# Editing a minibinder against a thioesterase domain-containing protein

The target is a thioesterase domain-containing protein from Actinomycetota.

Target sequence: MRADDFPPISDELLQTWSRFPSWDQDTNMALHMGFIVEDIRAGYARLRMPISPNIMQPAGLIHGGAIASLIDTAVVPALGGVGVEPTRMVTISMNINYMGAISDEDAMCEGWITRQGRSIIFCSAEVTGAQSGKVCATGTLVYKV

Starting binder sequence: MLSLSEIRELLKDPKERAKALEALKEALEASKNGGMSPSQKSKAEAAIDVLERSDQLVPIAINILQ

Co-folded model of the target and the binder:
Amino acid sequence: MRADDFPPISDELLQTWSRFPSWDQDTNMALHMGFIVEDIRAGYARLRMPISPNIMQPAGLIHGGAIASLIDTAVVPALGGVGVEPTRMVTISMNINYMGAISDEDAMCEGWITRQGRSIIFCSAEVTGAQSGKVCATGTLVYKV
Amino acid sequence: MLSLSEIRELLKDPKERAKALEALKEALEASKNGGMSPSQKSKAEAAIDVLERSDQLVPIAINILQ
Repeated sequence: MRADDFPPISDELLQTWSRFPSWDQDTNMALHMGFIVEDIRAGYARLRMPISPNIMQPAGLIHGGAIASLIDTAVVPALGGVGVEPTRMVTISMNINYMGAISDEDAMCEGWITRQGRSIIFCSAEVTGAQSGKVCATGTLVYKV
Repeated sequence: MLSLSEIRELLKDPKERAKALEALKEALEASKNGGMSPSQKSKAEAAIDVLERSDQLVPIAINILQ
């Protein structure tokens, strides 16, 4: 598993980040989308996006914008795992290649750090069907921290 | 059969983790007769996946089942 390439985080940091995505807020984008964290390591995270009518495009496929939101969100706990404070995280750029559709299963996204600078962090992401394992999209991201 | 709330409480005790995992699988299988929303089914599936990945991640599973 890709997660095994990344060190475990401390129990203290895991306790903090197990509260993601709510942070005791009534709503935010990740709560609105229903994202569920399934794994956090130092520089790695895995998120589930439950399929629902609210994220479908008219042809019955998960909307590319929902996939983009999942990609952008999935790297957040990966950065949290290396100690970046959530209030400092700013998306600079995302490049996404959509290479398959999802119509009838949850989406899963892995996000991981590929290069960590002092104030700029480069990440990658991969979206698959949660049941099929079929690759739906890949992404590269740049974050300011 | 245990509720999701009862399963969540079991997870707080490391000695009960295996029992909690099996109870989650039973609850998800039983949900084919109704009694879980699609959101609850996704959460049960996510919690099973978390528990099968690492013992360290149990706090994540507890929070999913909140």

All structures and binding outcomes here are computed predictions, not measurements.

## Candidate 1: Leu57Tyr

What happens when tyrosine replaces Leu57, in the binder's loop between helices 3 and 4?

Prediction: The candidate is predicted to bind much worse than the starting design, which remains the template. Leu57 rests against the target's Asp39. Tyrosine keeps that contact, reaches Leu14, and hydrogen-bonds to Asp39 and the Ile40 backbone. However, the binder's Ala46, Asp49 and Pro59 lose contacts with the target's Ile36, Arg48 and Leu14, respectively. The ring may fit only by shifting the binder.

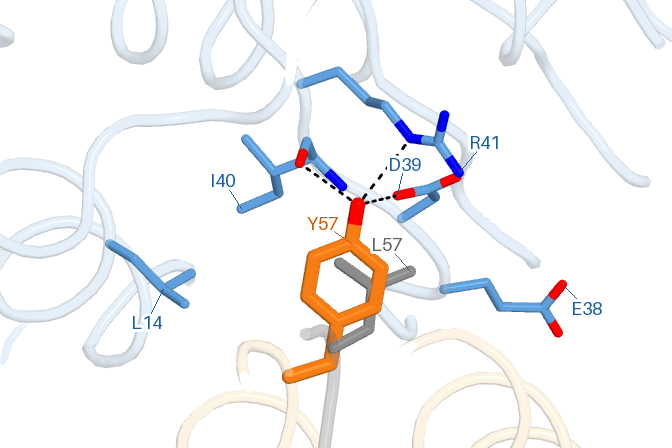
Leu57Tyr near the target's Leu14, Asp39 and Ile40, with the old side chain gray, the new one orange and target residues blue. Only one of the repeated predictions is pictured each time, with dashes for its possible hydrogen bonds; the discussion ignores those that don't recur across predictions.

## Candidate 2: Gln56Asn

How does a shorter amide fare in the same loop?

Prediction: Predicted binding is much weaker. Gln56 hydrogen-bonds to the target's Ile9 backbone and lies against Leu14. With asparagine, the model cannot place the binder reliably, so the extra reach of glutamine may matter.

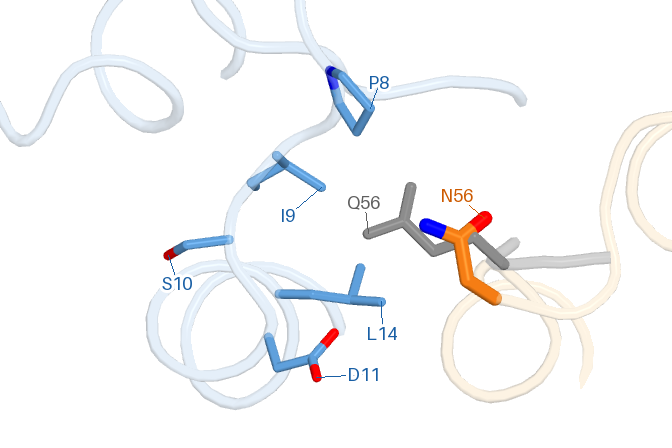
Gln56Asn beside the target's Ile9, Asp11 and Leu14.

## Candidate 3: Ile60Leu

What does swapping isomers at position 60, in binder helix 4, do?

Prediction: This candidate is predicted to bind better and becomes the template. Ile60 touches the target's Leu14, Ser18, Val37 and Ile40. Leucine trades Val37 for Asp39 and keeps the rest, while the binder's Leu57 gains contact with Leu14. Branching farther from the backbone probably suits this largely hydrophobic patch.

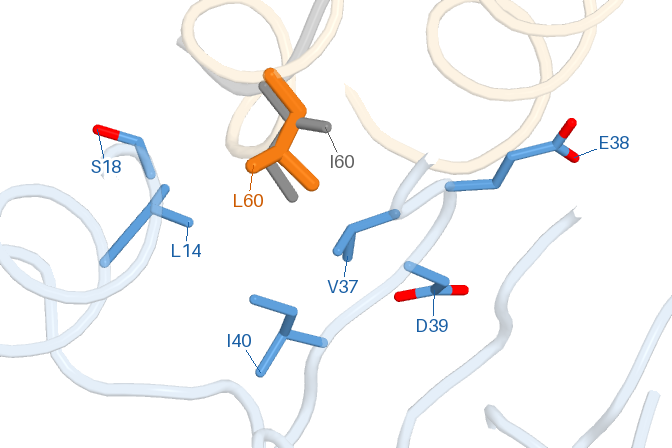
Ile60Leu among the target's Leu14, Ser18, Val37, Asp39 and Ile40.

## Candidate 4: Arg53Lys

How does lysine compare with arginine in binder helix 3?

Prediction: The candidate is far less likely to bind, by the model. Arg53 lies against the target's Met1 and Asp39 and forms a salt bridge with Asp39, despite the nearby positive Arg41 and Arg46. Lysine yields no dependable complex. It keeps the charge, so arginine's length and flat guanidinium group probably count too.

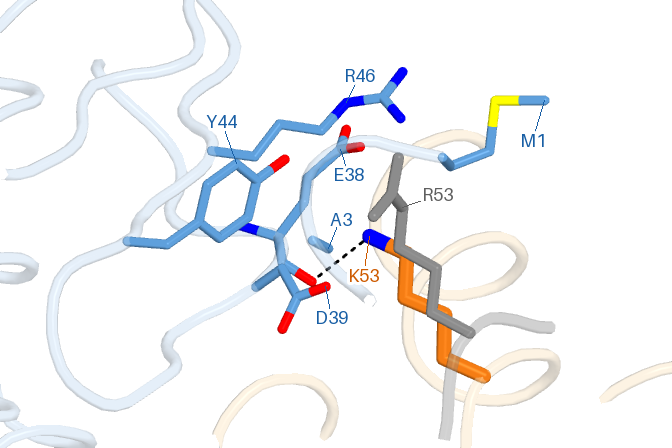
Arg53Lys near the target's Met1, Asp39 and Arg46.

## Candidate 5: Leu57Tyr

How does tyrosine at loop position 57 fare alongside Leu60?

Prediction: It underperforms the template by a wide margin in silico. Leu57 touches the target's Leu14 and Asp39; tyrosine retains Leu14 and hydrogen-bonds to Arg41 and the Ile40 backbone. The binder gains contacts with Glu38 and Ser18, but its Ser42 leaves the target's Pro50 and its Glu45 loses the salt bridge to Arg48. Local gains again accompany distant losses.

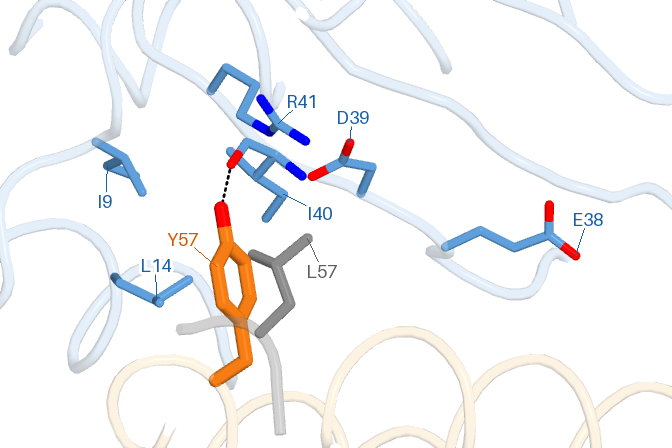
Leu57Tyr beside the target's Leu14, Asp39, Ile40 and Arg41.

## Candidate 6: Gln56Asn

What does asparagine at loop position 56 do in the current template?

Prediction: The result is a poorer predicted binder. Gln56 here hydrogen-bonds to the target's Asp11 and Ile9 backbone and touches Leu14. Asparagine merely grazes Pro8, Ile9 and Leu14, apparently too short to make either bond.

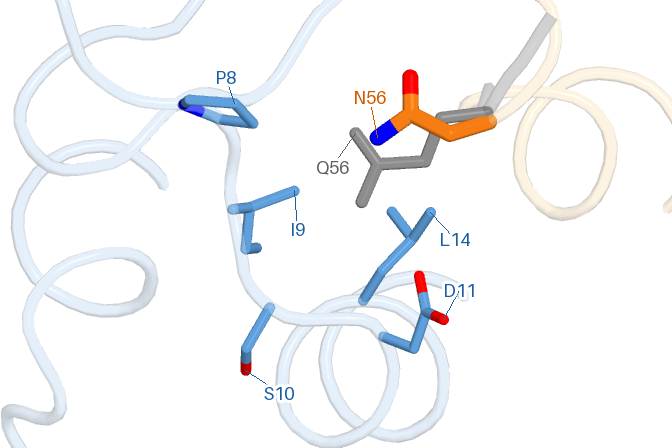
Gln56Asn near the target's Pro8, Ile9, Asp11 and Leu14.

## Candidate 7: Ser54Ala

What follows from removing the hydroxyl of Ser54 in the binder's loop?

Prediction: Predicted binding is much weaker. Ser54 only brushes the target's Arg41, yet the alanine variant has no reliable placement. The contacts do not explain this; serine may help shape the loop.

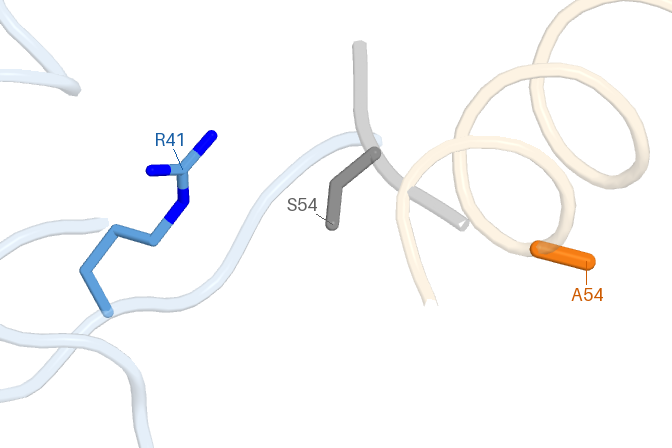
Ser54Ala overlaid on the template's pose, with the target's Arg41.

## Candidate 8: Val50Phe

How does an aromatic ring fare at position 50 in binder helix 3?

Prediction: The candidate is predicted to bind far worse. Val50 sits against the target's Glu38, and phenylalanine leaves the binding arrangement uncertain. The ring may be too bulky for this space.

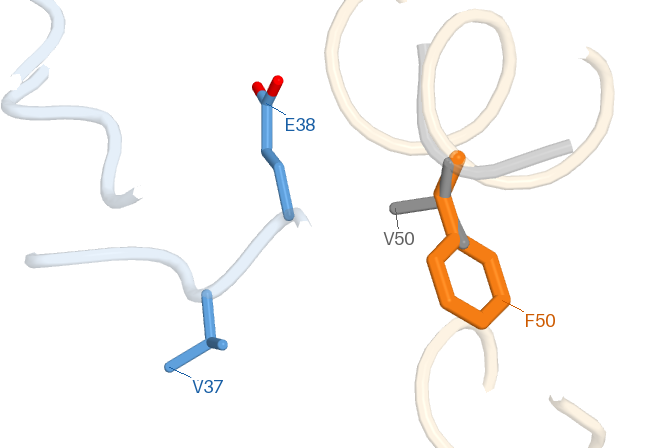
Val50Phe overlaid on the template's pose, with the target's Val37 and Glu38.

## Candidate 9: Glu45Phe

What happens when phenylalanine replaces Glu45 in binder helix 3?

Prediction: By the model, binding is much less likely. Glu45 forms a salt bridge with the target's Arg48, though it also lies near the negative Asp106. Phenylalanine gives no trustworthy complex. Losing the bridge, or adding bulk, probably outweighs any relief from repulsion.

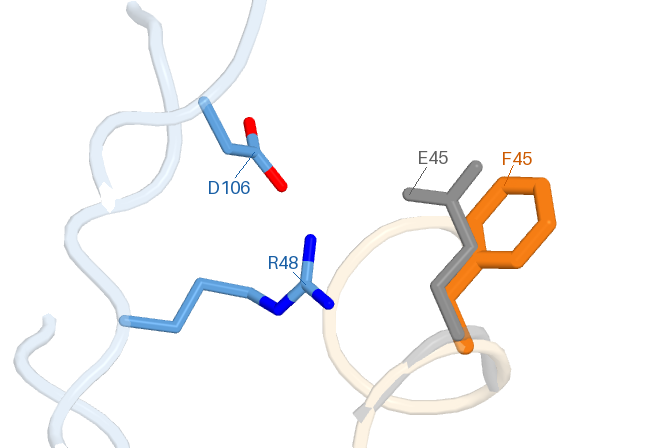
Glu45Phe beside the target's Arg48 and Asp106.

## Candidate 10: Leu60Tyr

How does tyrosine compare with leucine at position 60 in binder helix 4?

Prediction: It makes a far poorer predicted binder. Leu60 nestles among the target's Leu14, Ser18, Asp39 and Ile40, whereas the tyrosine variant cannot be positioned with confidence. A rigid ring with a polar tip probably fits this site badly.

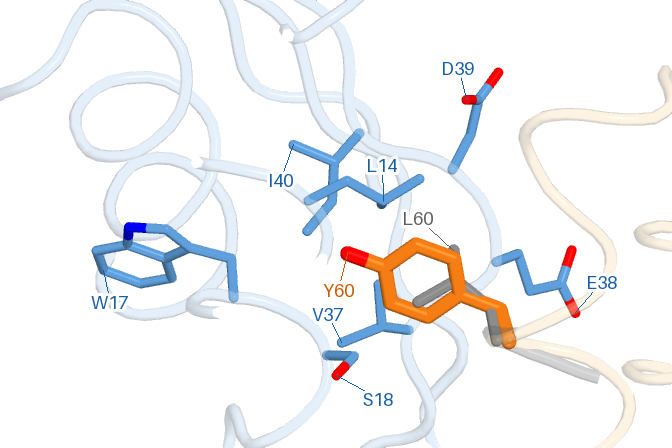
Leu60Tyr among the target's Leu14, Ser18, Asp39 and Ile40.

## Candidate 11: Arg53Leu

What does an uncharged side chain do at position 53 in binder helix 3?

Prediction: Predicted binding is far weaker, and the modelled complex is unreliable. Leucine avoids repulsion from the target's Arg41 and Arg46 but cannot form the salt bridge to Asp39. Together with the lysine result, this suggests that both arginine's charge and its shape matter.

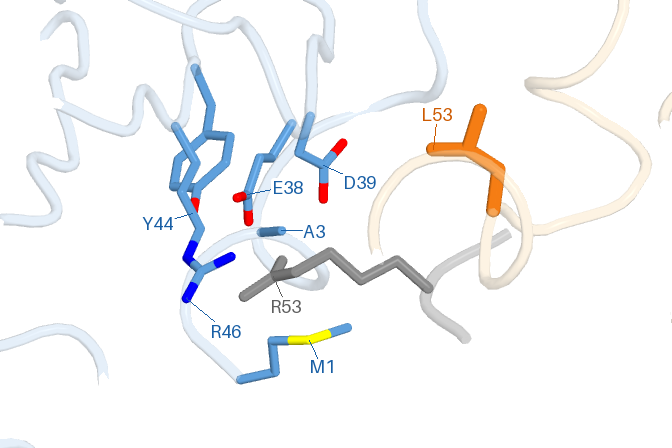
Arg53Leu overlaid on the template's pose, with the target's Met1, Asp39 and Arg46.

## Candidate 12: Leu60Arg

What about a positive charge at position 60 in binder helix 4?

Prediction: This candidate greatly underperforms in silico and has no settled binding mode. Although the target's Asp39 borders Leu60, so do Leu14 and Ile40. Burying a long, charged side chain against them is probably costly.

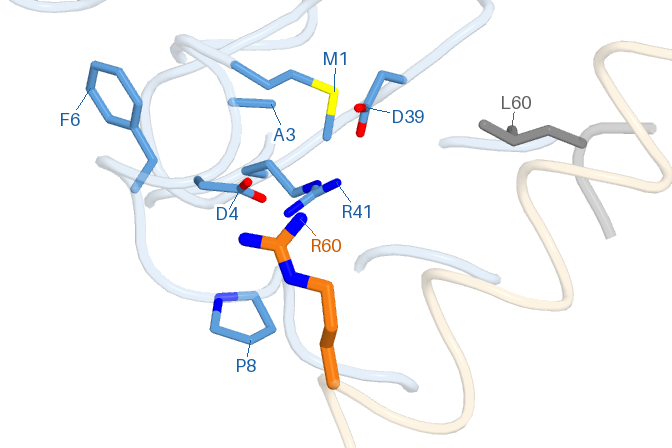
Leu60Arg overlaid on the template's pose, with the target's Met1, Asp4, Asp39 and Arg41.

## Candidate 13: Gln56Met

How does methionine, similar in length to glutamine, fare at loop position 56?

Prediction: It is predicted to bind much worse. Glutamine's hydrogen bonds to the target's Ile9 backbone and Asp11 vanish, and methionine only skims Pro8 and Leu14. Given the asparagine results, this position seems to need both reach and a polar tip.

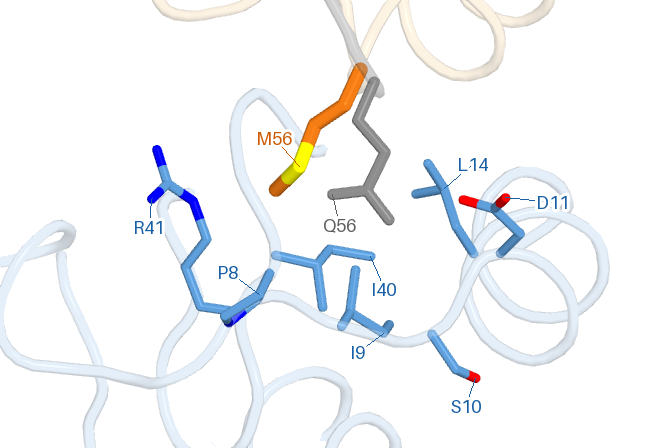
Gln56Met near the target's Pro8, Ile9, Asp11 and Leu14.

## Candidate 14: Asp49Asn

What happens when Asp49 in binder helix 3 becomes a neutral amide?

Prediction: The candidate outperforms the template in silico and replaces it. Asp49 forms salt bridges with the target's Arg46 and Arg48 but presses against the like-charged Glu38. Asparagine gives up both bridges, stays against Glu38 and hydrogen-bonds to it. Turning that repulsion into a bond apparently more than repays the loss.

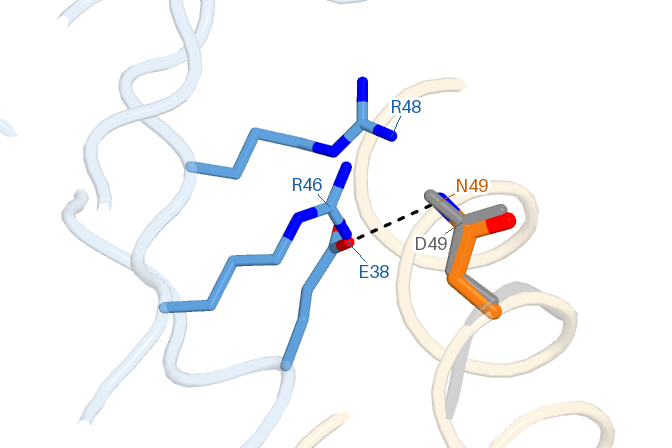
Asp49Asn beside the target's Glu38, Arg46 and Arg48.

## Candidate 15: Leu57Tyr

How does tyrosine at loop position 57 fare with both Asn49 and Leu60 present?

Prediction: Predicted binding is again much weaker. Tyrosine keeps leucine's contact with the target's Leu14 and hydrogen-bonds to Asp39, Arg41 and the Ile40 backbone. Meanwhile the binder's Asn49, Arg53 and Pro59 lose close packing with the target's Glu38, Met1 and Leu14, respectively. In all three backgrounds, the ring seems to unseat other parts of the interface.

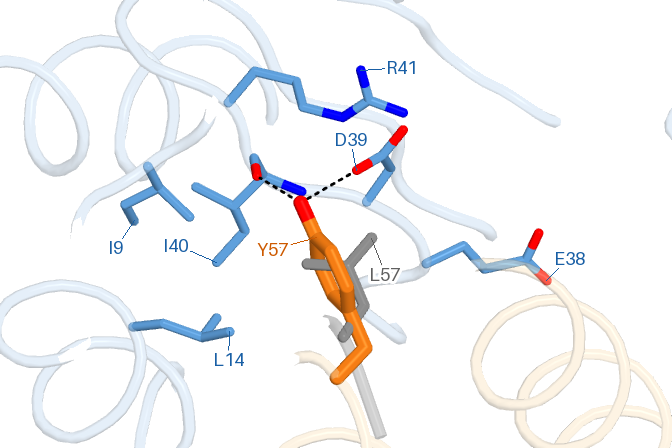
Leu57Tyr near the target's Leu14, Asp39, Ile40 and Arg41.

## Candidate 16: Arg53Leu

What does leucine do at position 53 now that Asn49 lies one helical turn away?

Prediction: The candidate is far less likely to bind, by the model, which finds no dependable placement. In this template Arg53 hydrogen-bonds to the target's Tyr44 as well as pairing with Asp39. Leucine can do neither, which probably accounts for the drop.

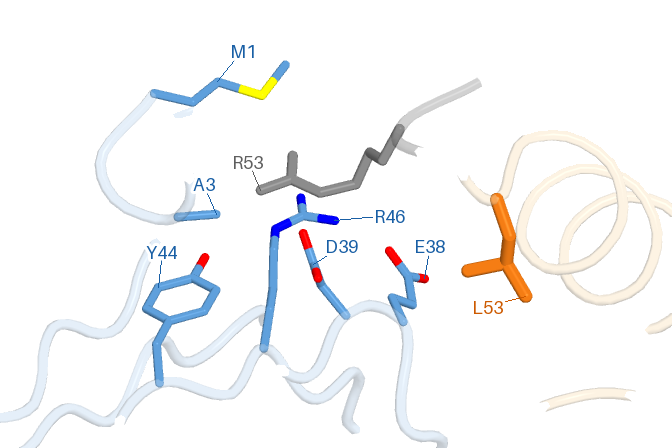
Arg53Leu overlaid on the template's pose, with the target's Asp39, Tyr44 and Arg46.

## Candidate 17: Ile64Ala

What follows from trimming Ile64 in binder helix 4 to alanine?

Prediction: The result is a better predicted binder and becomes the template. Ile64 rests on the target's Ile36, which alanine scarcely reaches, but the binder's Leu60 gains contact with Val37. The smaller side chain may let the helix settle more snugly.

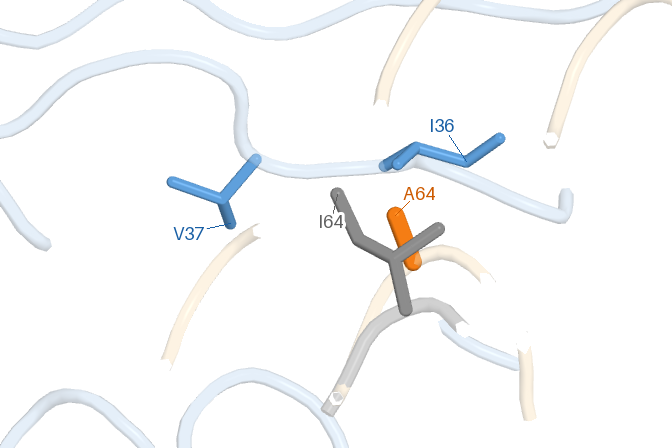
Ile64Ala beside the target's Ile36 and Val37.

## Candidate 18: Leu60Arg

How does arginine at position 60 fare with Ala64 nearby in binder helix 4?

Prediction: It is predicted to bind far worse. Leu60 now touches the target's Leu14, Ser18, Val37, Asp39 and Ile40, while arginine again leaves the complex uncertain. Trimming position 64 does not appear to make this patch hospitable to a charge.

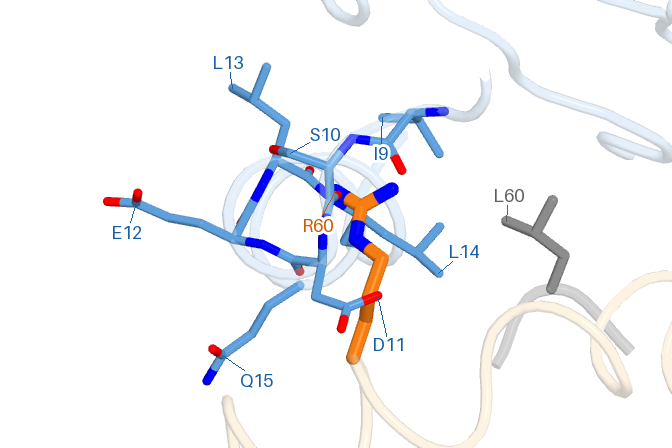
Leu60Arg overlaid on the template's pose, with the target's Asp11, Glu12 and Leu14.

## Candidate 19: Leu60Ser

What does a small polar side chain do at the same position?

Prediction: The candidate underperforms heavily in silico and cannot be placed reliably. Serine probably leaves a gap where leucine meets the target's Leu14, Val37 and Ile40. With tyrosine and arginine, this points to a need for a medium-sized aliphatic residue.

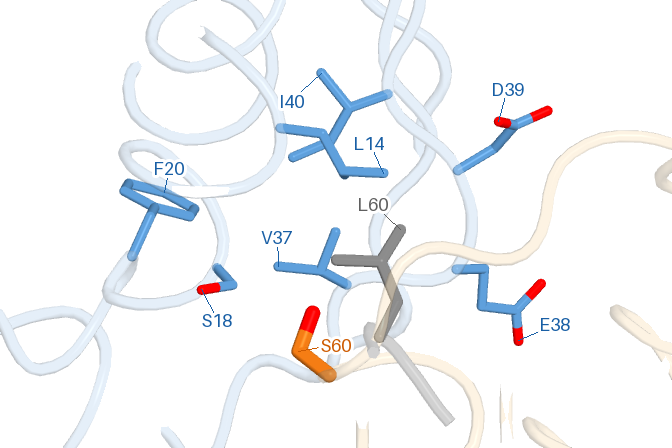
Leu60Ser among the target's Leu14, Ser18, Val37 and Ile40.

## The final design

The best design is candidate 17, carrying Asp49Asn+Ile60Leu+Ile64Ala. It is predicted to bind far better than the starting design, and its interface is modelled with confidence.

Final binder sequence: MLSLSEIRELLKDPKERAKALEALKEALEASKNGGMSPSQKSKAEAAINVLERSDQLVPLAINALQ

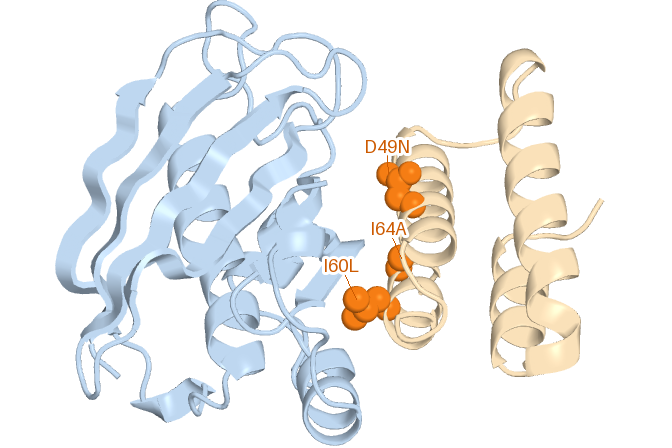
The final complex, with the target pale blue, the binder pale orange and the side chains that differ from the start as orange spheres.

## What this target wants from a binder

In binder helix 4, the predictions favor leucine at position 60, filling the patch around the target's Leu14, Val37 and Ile40. Isoleucine does less well, and tyrosine, arginine and serine do far worse. At position 64, alanine is favored over isoleucine.

In helix 3, they favor Arg53 paired with the target's Asp39, Glu45 paired with Arg48, and a neutral Asn49 and compact Val50 against Glu38. In the loop, they favor Gln56 for its hydrogen bonds to the target's Ile9 backbone and Asp11, Leu57 against Leu14 and Asp39, and Ser54 for reasons that remain unclear. The binder's Ser42, Ala46, Pro59 and Asn63 also touch the target, but no candidate tests them.

The predictions argue against the aromatic rings tried at positions 45, 50, 57 and 60, a negative charge beside the target's Glu38, and even conservative swaps at positions 53, 54 and 56. They also argue against judging an edit by its new hydrogen bonds alone, since the rest of the interface has to stay seated.